# Fitting a minibinder to dihydrofolate reductase

How do you fill a cleft that mixes greasy walls with exposed backbone and charged side chains? Covering hydrocarbon is generally favorable, but every polar group taken out of water needs a new partner. That is the problem posed by our target, dihydrofolate reductase from Planctomycetota.

Here is the target: MKTTAYIATSIDNYIADAKHGVDFLSTTNPDITEQPSDPDIYGFHKFINSIDALVMGRKTLDVITPLIDQWPYGEKPVIILTSHSDYEIAPKLPKTVETLCGLEPNQIIDTLAQRGFHHLYIDGGITISRFLQANLLSEIIITRIPIILGSGIPLFSSLSQHYSLTHKHTESFNTGITQSTYQINTCTL

And here is the starting minibinder, 66 residues long: DDDDDDDEEEKEELEEMLKMLQEMLKKLMEIFKEKGFNIQDMPHEFLAMNFISDMIDMIEDALDNM

Co-folded model of the target and the binder:
């Protein structure tokens, strides 16, 4: 079993900035050079195609559901984590969307491994942190946006231990964005 | 006692963080409503929205249990 977080931050590790808004996320795609001919230049859809299932919290699903005209994950299984046994999946969503109620990260891994899944995308700020702290996050793919925010929502906070990483690959883009893949050495998977 | 003061201070910190996260989420959702939901054009906004939504859920649950 392999578990991957896929995230984007400022150079100084912020996901978002309350004081300066979220405009920085779009300012990294200027006409400095030619517009990319590949609409998936940063590889999000390629990544989604490479995994077996997504794991996300129910609030993430609730937020995206009213915004979508087309489901972004195709036929990939999407596993919704909830503490509420009565949580219901909106009828317009694909039948590949299902819930797991009240499970800890190790139980989630065991359940999904028994279904034959080998590679999970772990999505959401708290969900990623839960898997990391359980030593069940094996990989992180970090996109660095070329801005220093100085404040905001940090990627990780209040961790009780250090986590050593092994660098696997970094790609750089003409936009000034870099994307790096790290293996998390404390993972027991 | 000091324990009671710590709980009230922790609750205020969580409420302040929740307000900030909700405002960030609102701005992200407005961008998608204005420009259309297109992950190819706004992949980083999409990732940020998902990250923040999960944090909001945890904080709301924590406050409900205080």
């Amino acid at each position: 079993m392999k578990t991957t977080a896929y995230i984007a931050t400022s150079i100084d590790n912020y996901i978002a900035d309350a004081k300066h808004g979220v405009d920085f996320l779009s300012t990294t795609n200027p006409d400095i050079t030619e517009q990319p001919s590949d609409p998936d230049i940063y590889g999000f859809h390629k990544f989604i195609n490479s995994i077996d299932a997504l794991v996300m919290g129910r609030k993430t699903l609730d937020v995206i559901t009213p915004l979508i005209d087309q489901w972004p994950y195709g036929e990939k299984p999407v596993i919704i984590l909830t503490s509420h046994s009565d949580y219901e999946i909106a009828p317009k969503l694909p039948k590949t969307v299902e819930t797991l109620c009240g499970l800890e990260p190790n139980q989630i891994i065991d359940t999904l491994a028994q279904r034959g899944f080998h590679h999970l995308y772990i999505d959401g700020g708290i969900t990623i942190s839960r898997f990391l702290q359980a030593n069940l996050l094996s990989e992180i793919i970090i996109t660095r946006i070329p801005i220093i925010l100085g404040s905001g929502i940090p990627l990780f906070s209040s961790l009780s231990q250090h986590y050593s990483l092994t660098h696997k690959h970094t790609e750089s883009f003409n936009t000034g964005i870099t994307q790096s893949t790290y293996q998390i050495n404390t993972c027991t998977l | 006692d000091d324990d009671d003061d710590d709980d009230e201070e922790e609750k205020e910190e969580l409420e302040e963080m929740l307000k900030m996260l909700q405002e960030m989420l609102k701005k992200l959702m407005e961008i998608f409503k204005e420009k259309g939901f297109n992950i190819q054009d706004m992949p980083h906004e999409f990732l940020a929205m998902n990250f923040i939504s999960d944090m909001i859920d945890m904080i709301e649950d924590a406050l409900d249990n205080m």

All the structures and binding changes we discuss come from computation, not experiment. Each mutant is made from, and compared with, the best design so far, and its substitutions carry forward only where I say so.

## 1. F51Y and D57T

In the binder's second helix, F51 lies against target I7, I15, G125, I128 and L155, while D57 forms a salt bridge with target R58. Together, these substitutions are predicted to diminish binding sharply. Tyrosine hydrogen-bonds to the L155 backbone but leaves I7 and I128, and threonine loses the salt bridge. Either loss could be responsible.

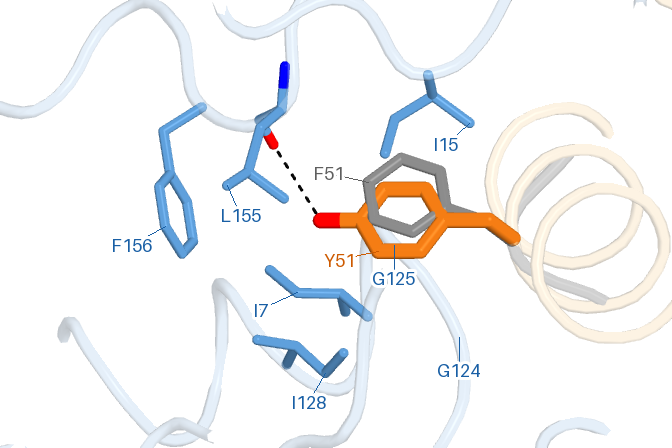
F51Y near target I7, I15, G125 and L155, with the old side chain gray, the new one orange and target residues blue. Each close-up shows one of several predicted models, with close polar atoms joined by dashes; the discussion ignores those that don't recur across predictions.

## 2. Q40F

Q40, in the loop between the binder's helices, touches target P39 and H45. Phenylalanine here is predicted to boost binding, so we keep it. The ring meets target F44, H45 and I48, and nearby binder residues gain contacts too. This largely nonpolar patch probably suits a ring better than an amide.

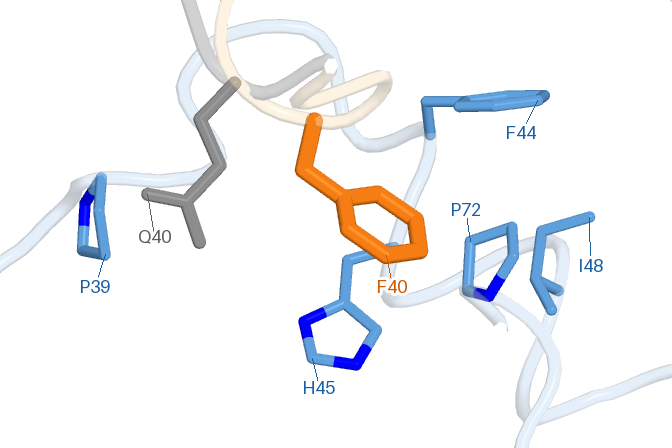
Q40F beside target P39, F44, H45 and I48.

## 3. L28V and E60K

Binder L28, in the first helix, rests on target V22, and E60, in the second, pairs with target K59. The prediction is diminished binding. Valine still reaches V22, but the new lysine puts a positive charge beside K59. Repulsion is plausible, though the smaller valine may also cost something.

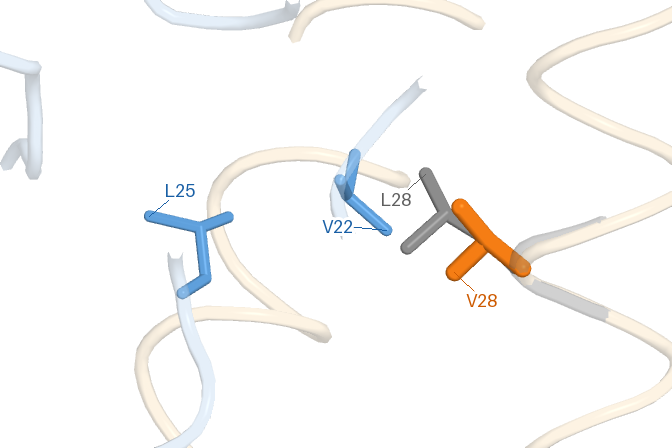
L28V with target V22 and L25.

## 4. L21F and E45I

L21 in the binder's first helix touches target I153, and E45 in its second touches target L25. This pair is predicted to diminish binding. Both contacts survive, and isoleucine adds target S26, but binder M24, F37 and F46 each lose a partner. The new shapes may unsettle packing elsewhere.

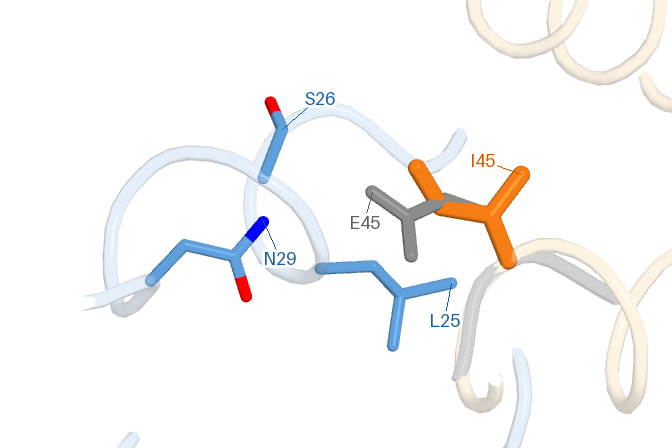
E45I near target L25, S26 and N29.

## 5. M24Q and A48N

Binder M24 covers target A16, D17, A18 and I153, while binder A48 only grazes target I15 and L25. Predicted binding hardly moves. Glutamine trades that patch for target G21, and asparagine hydrogen-bonds to the I15 backbone, so a loss and a gain may cancel.

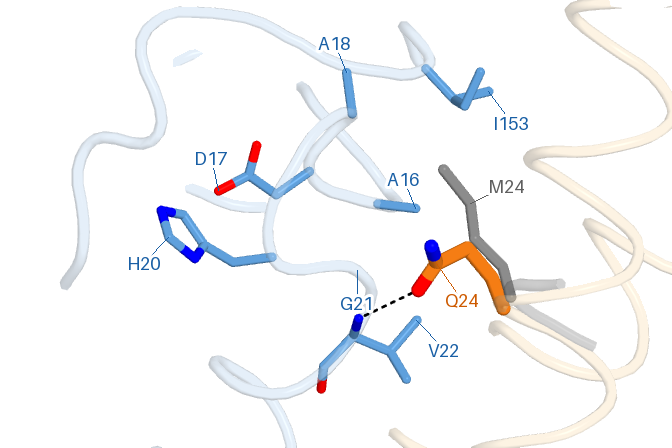
M24Q among target A16, D17, A18, G21 and I153.

## 6. F40T and D54L

The binder's F40 sits on target F44, H45 and I48. Its D54, in the second helix, hydrogen-bonds to the backbone of target G125, I126 and T127, and to the T127 side chain. Replacing both is predicted to diminish binding greatly, and no reliable bound arrangement emerges. Leucine cannot make aspartate's hydrogen bonds, and threonine offers less surface than a ring, so both may contribute.

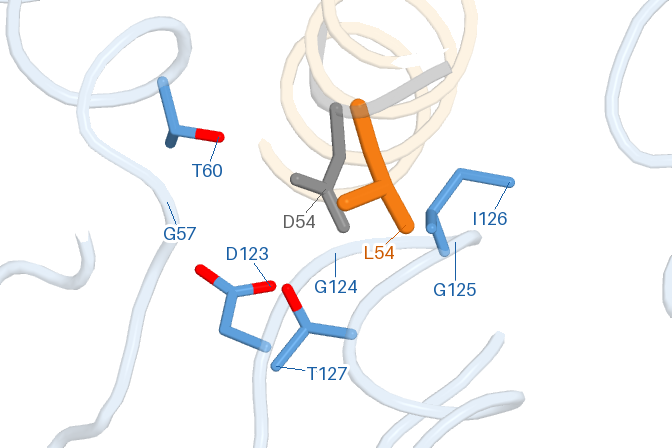
D54L, overlaid on the earlier design's pose, near target G125, I126 and T127.

## 7. M24L and H44F

We return to binder M24, on target A16 through A18 and I153, and also change binder H44, which sits among target A8, L25, Y42, T143 and I145. These substitutions are predicted to boost binding, and both carry forward. Leucine retains most of methionine's contacts, while phenylalanine keeps histidine's and adds target I177. A greasier ring likely suits this pocket, although we cannot separate the two effects.

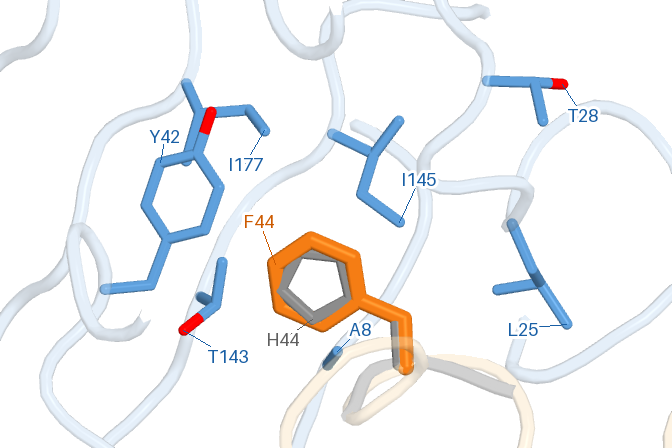
H44F surrounded by target A8, L25, Y42, I145 and I177.

## 8. K33R and N50R

Binder K33 leans on target L67, and N50, in the second helix, hydrogen-bonds to target T60 and D123. Two arginines are predicted to diminish binding. R33 loses steady contact, though R50 gains a salt bridge to D123 and a hydrogen bond to target Y121. Perhaps burying so large a charged group costs more than those bonds repay.

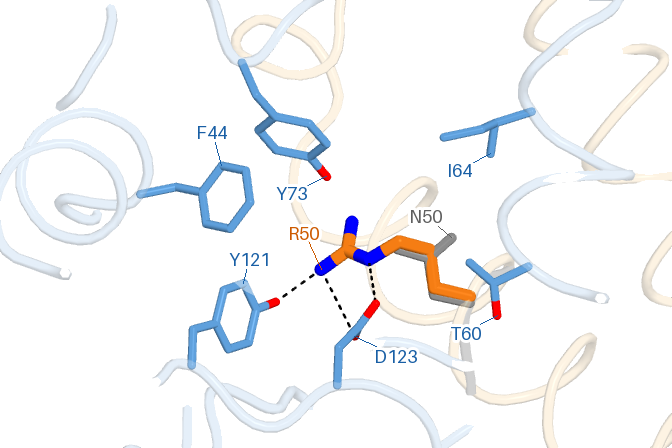
N50R with target T60, Y121 and D123.

## 9. D57E

Binder D57 pairs with target R58 and touches K59. Lengthening it by one carbon leaves predicted binding about the same. Glutamate keeps the salt bridge and adds a hydrogen bond to the K59 backbone, a gain its extra flexibility may offset.

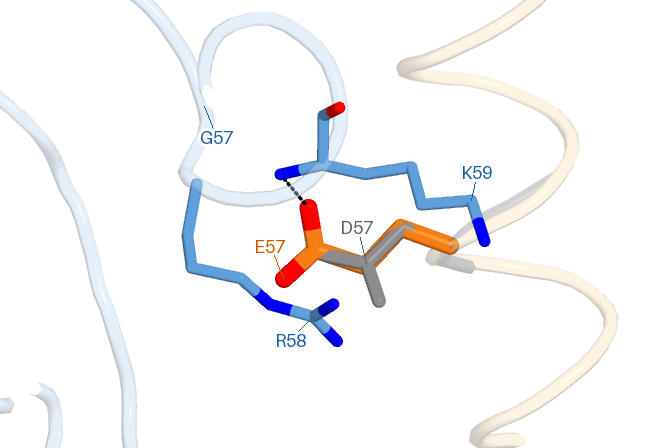
D57E beside target G57, R58 and K59.

## 10. L24W and F44Q

Binder L24 touches target A16, A18 and I153, and binder F44 fills the pocket around target A8, Y42 and I177. For this mutant, computed binding is diminished. Tryptophan spreads farther over the target, but glutamine retains only A8. Underfilling that pocket is the likelier cause, though tryptophan's bulk may share the blame.

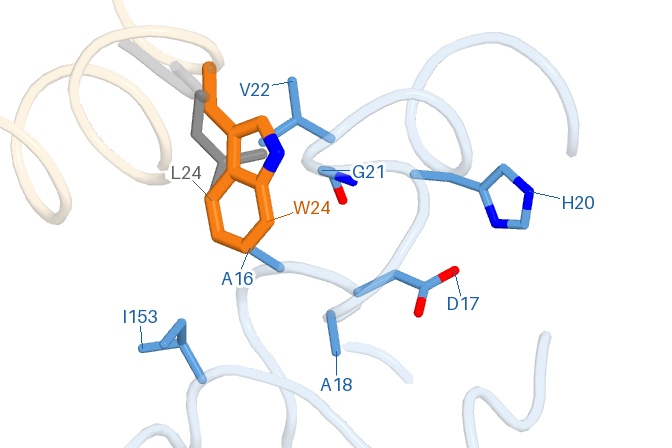
L24W near target A16, D17, A18, G21 and I153.

## 11. F51H

Binder F51 contacts target I15, G125 and L155, with a backbone hydrogen bond to G125. Histidine is predicted to make little difference. It loses that bond but keeps the same neighbors, suggesting that a compact ring is enough here.

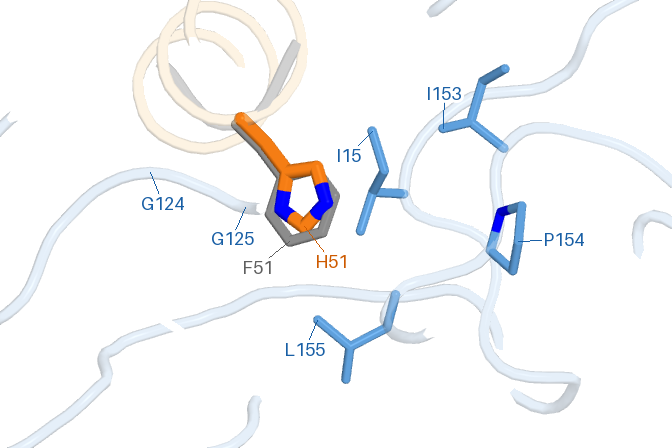
F51H among target I15, G125 and L155.

## 12. D6E

D6, early in the binder's first helix, has no lasting contact with the target. Predicted binding is essentially unchanged. Glutamate finds no partner either, which presumably explains why.

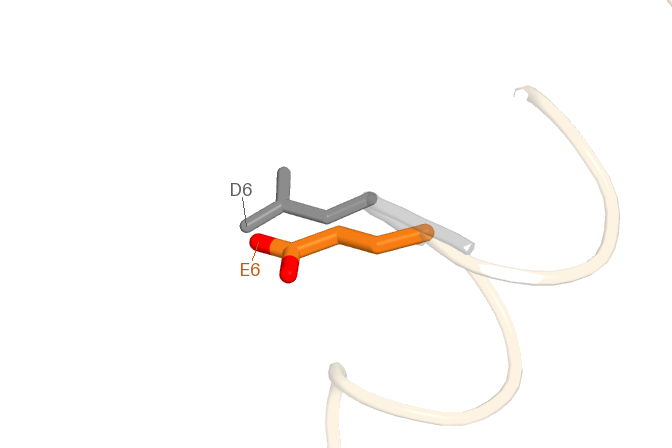
D6E, with no target residue near enough to draw.

## 13. E60D

Binder E60 forms a salt bridge with target K59. With aspartate, predicted binding holds steady. The shorter acid no longer reaches its partner, so this bridge seems dispensable, and its loss alone probably does not explain mutant 3.

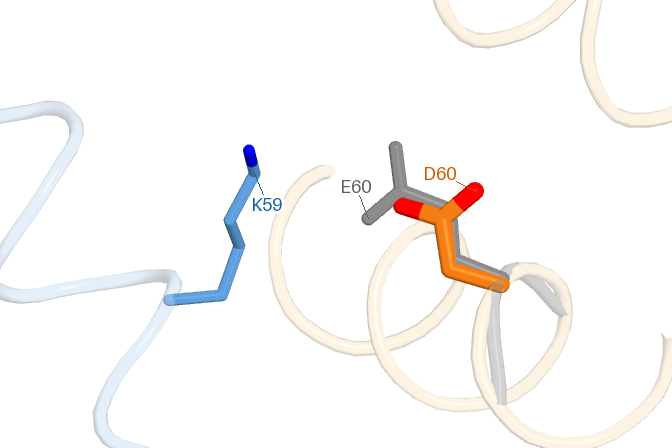
E60D and target K59.

## 14. F46Y and M55E

In the binder's second helix, F46 touches target F44 and Y73, and M55 touches target I126 and I153. The pair is predicted to boost binding and joins the best design so far. Tyrosine preserves the ring contacts and hydrogen-bonds to Y73, while glutamate hydrogen-bonds to the I126 backbone. Elsewhere, binder K27 now bonds to the backbone of target A18. Well-placed polar groups probably help, but neither substitution can claim sole credit.

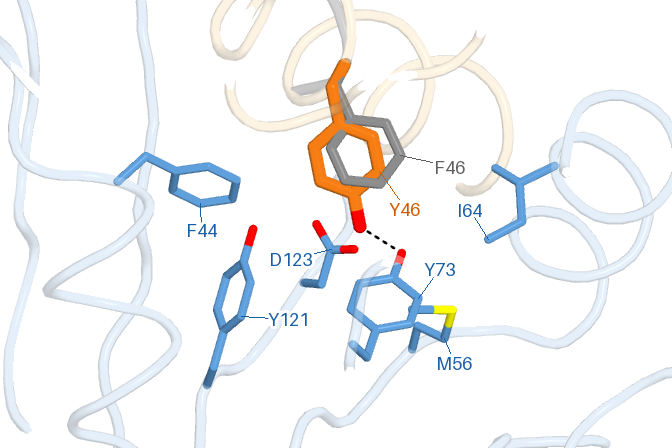
F46Y near target F44, Y73, Y121 and D123.

## 15. N50S and D57E

Binder N50 bonds to target T60 and D123, and binder D57 pairs with target R58. Changing both has little predicted effect. Serine still hydrogen-bonds to T60 and D123, and glutamate holds the salt bridge, so the essential chemistry appears intact.

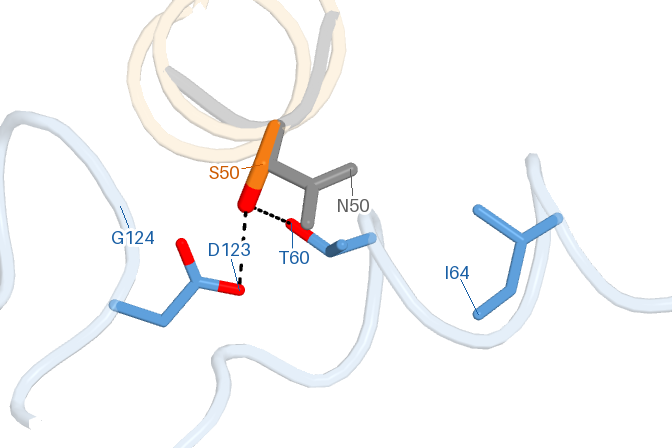
N50S beside target T60, I64 and D123.

## 16. D57E

Now binder D57, still against target R58 and K59, changes alone in the design carrying Y46 and E55. Again, predicted binding stays level. Glutamate gains its bond to the K59 backbone while binder K27 loses its bond to target A18, possibly an even trade.

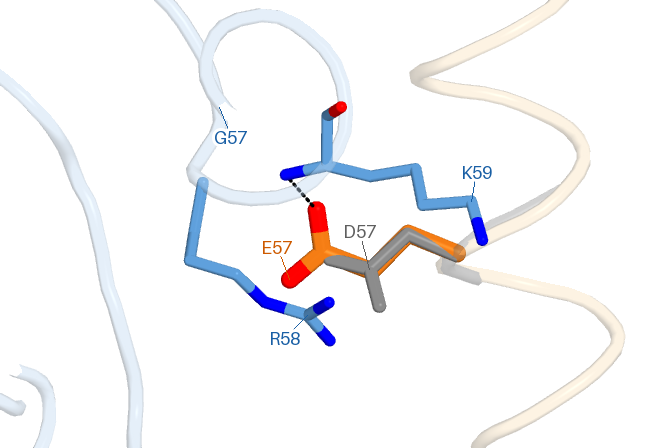
D57E with target G57, R58 and K59.

## 17. K27Q

K27, in the binder's first helix, donates a hydrogen bond to the backbone of target A18. Glutamine is predicted neither to boost nor to diminish binding. It merely brushes target A18, G21 and V22, so the lysine's bond probably contributes little.

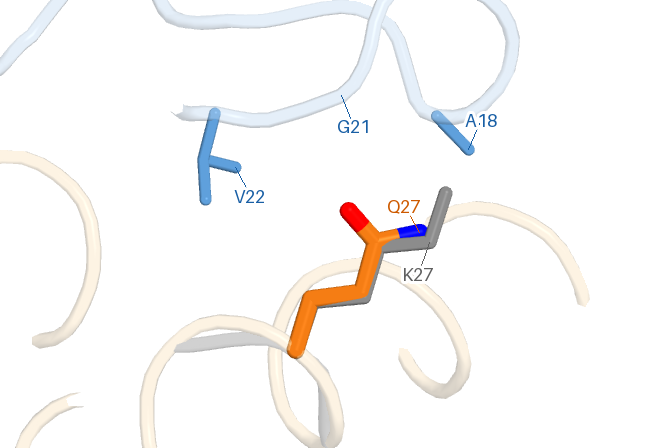
K27Q near target A18, G21 and V22.

## 18. L28W and M29L

Binder L28 rests on target V22, and its neighbor M29 spans target V63 and L67. These substitutions are predicted to diminish binding. Tryptophan adds target A16, but binder L24 loses A16 and D17, and the new leucine misses V63. Crowding by the large ring, leucine's shorter reach, or both could account for it.

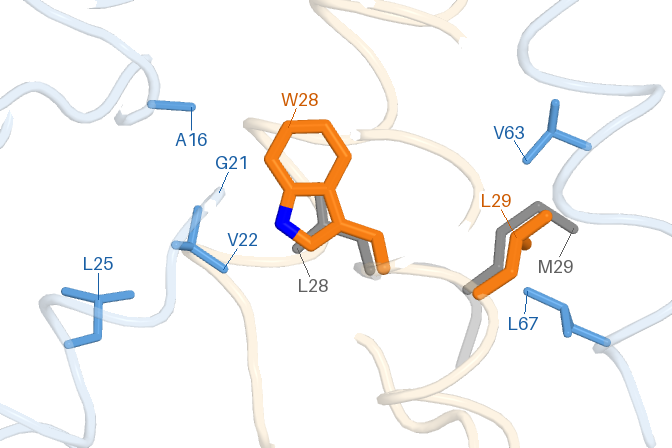
L28W and M29L with target A16, V22, V63 and L67.

## What the target asks of a binder

The best design overall is mutant 14, which carries Q40F, M24L, H44F, F46Y and M55E. Together they are predicted to boost binding greatly over the start, with a confidently modelled interface.

Here is its sequence: DDDDDDDEEEKEELEEMLKMLQELLKKLMEIFKEKGFNIFDMPFEYLAMNFISDEIDMIEDALDNM

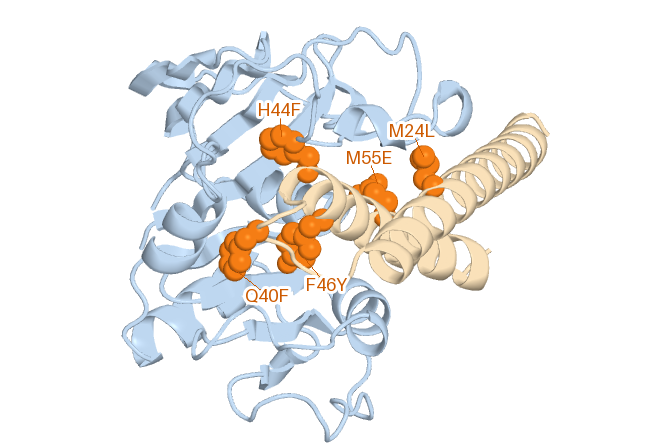
The final complex, with the target pale blue, the binder pale orange and side chains that differ from the start as orange spheres.

So what should we take away? The predictions favor phenylalanine at binder position 40, against target F44, H45 and I48, the one gain traced to a single substitution. In paired changes, they favor phenylalanine at 44, in the pocket reaching target I177, with leucine at 24, and tyrosine at 46, bonding to target Y73, with glutamate at 55.

They also favor keeping a compact ring at binder position 51, a small hydrogen-bonding residue at 50, aspartate at 54 facing the backbone of target G125 through T127, and either acid at 57 beside target R58. The polar contacts at binder positions 27 and 60 look optional.

The warnings all come from double mutants, so hold them more loosely. The predictions disfavor swapping the binder's rings at 40 and 44 for nonaromatic polar groups, removing the acids at 54 and 57, adding bulk at 28, 50 or 51, and placing a positive charge beside target K59.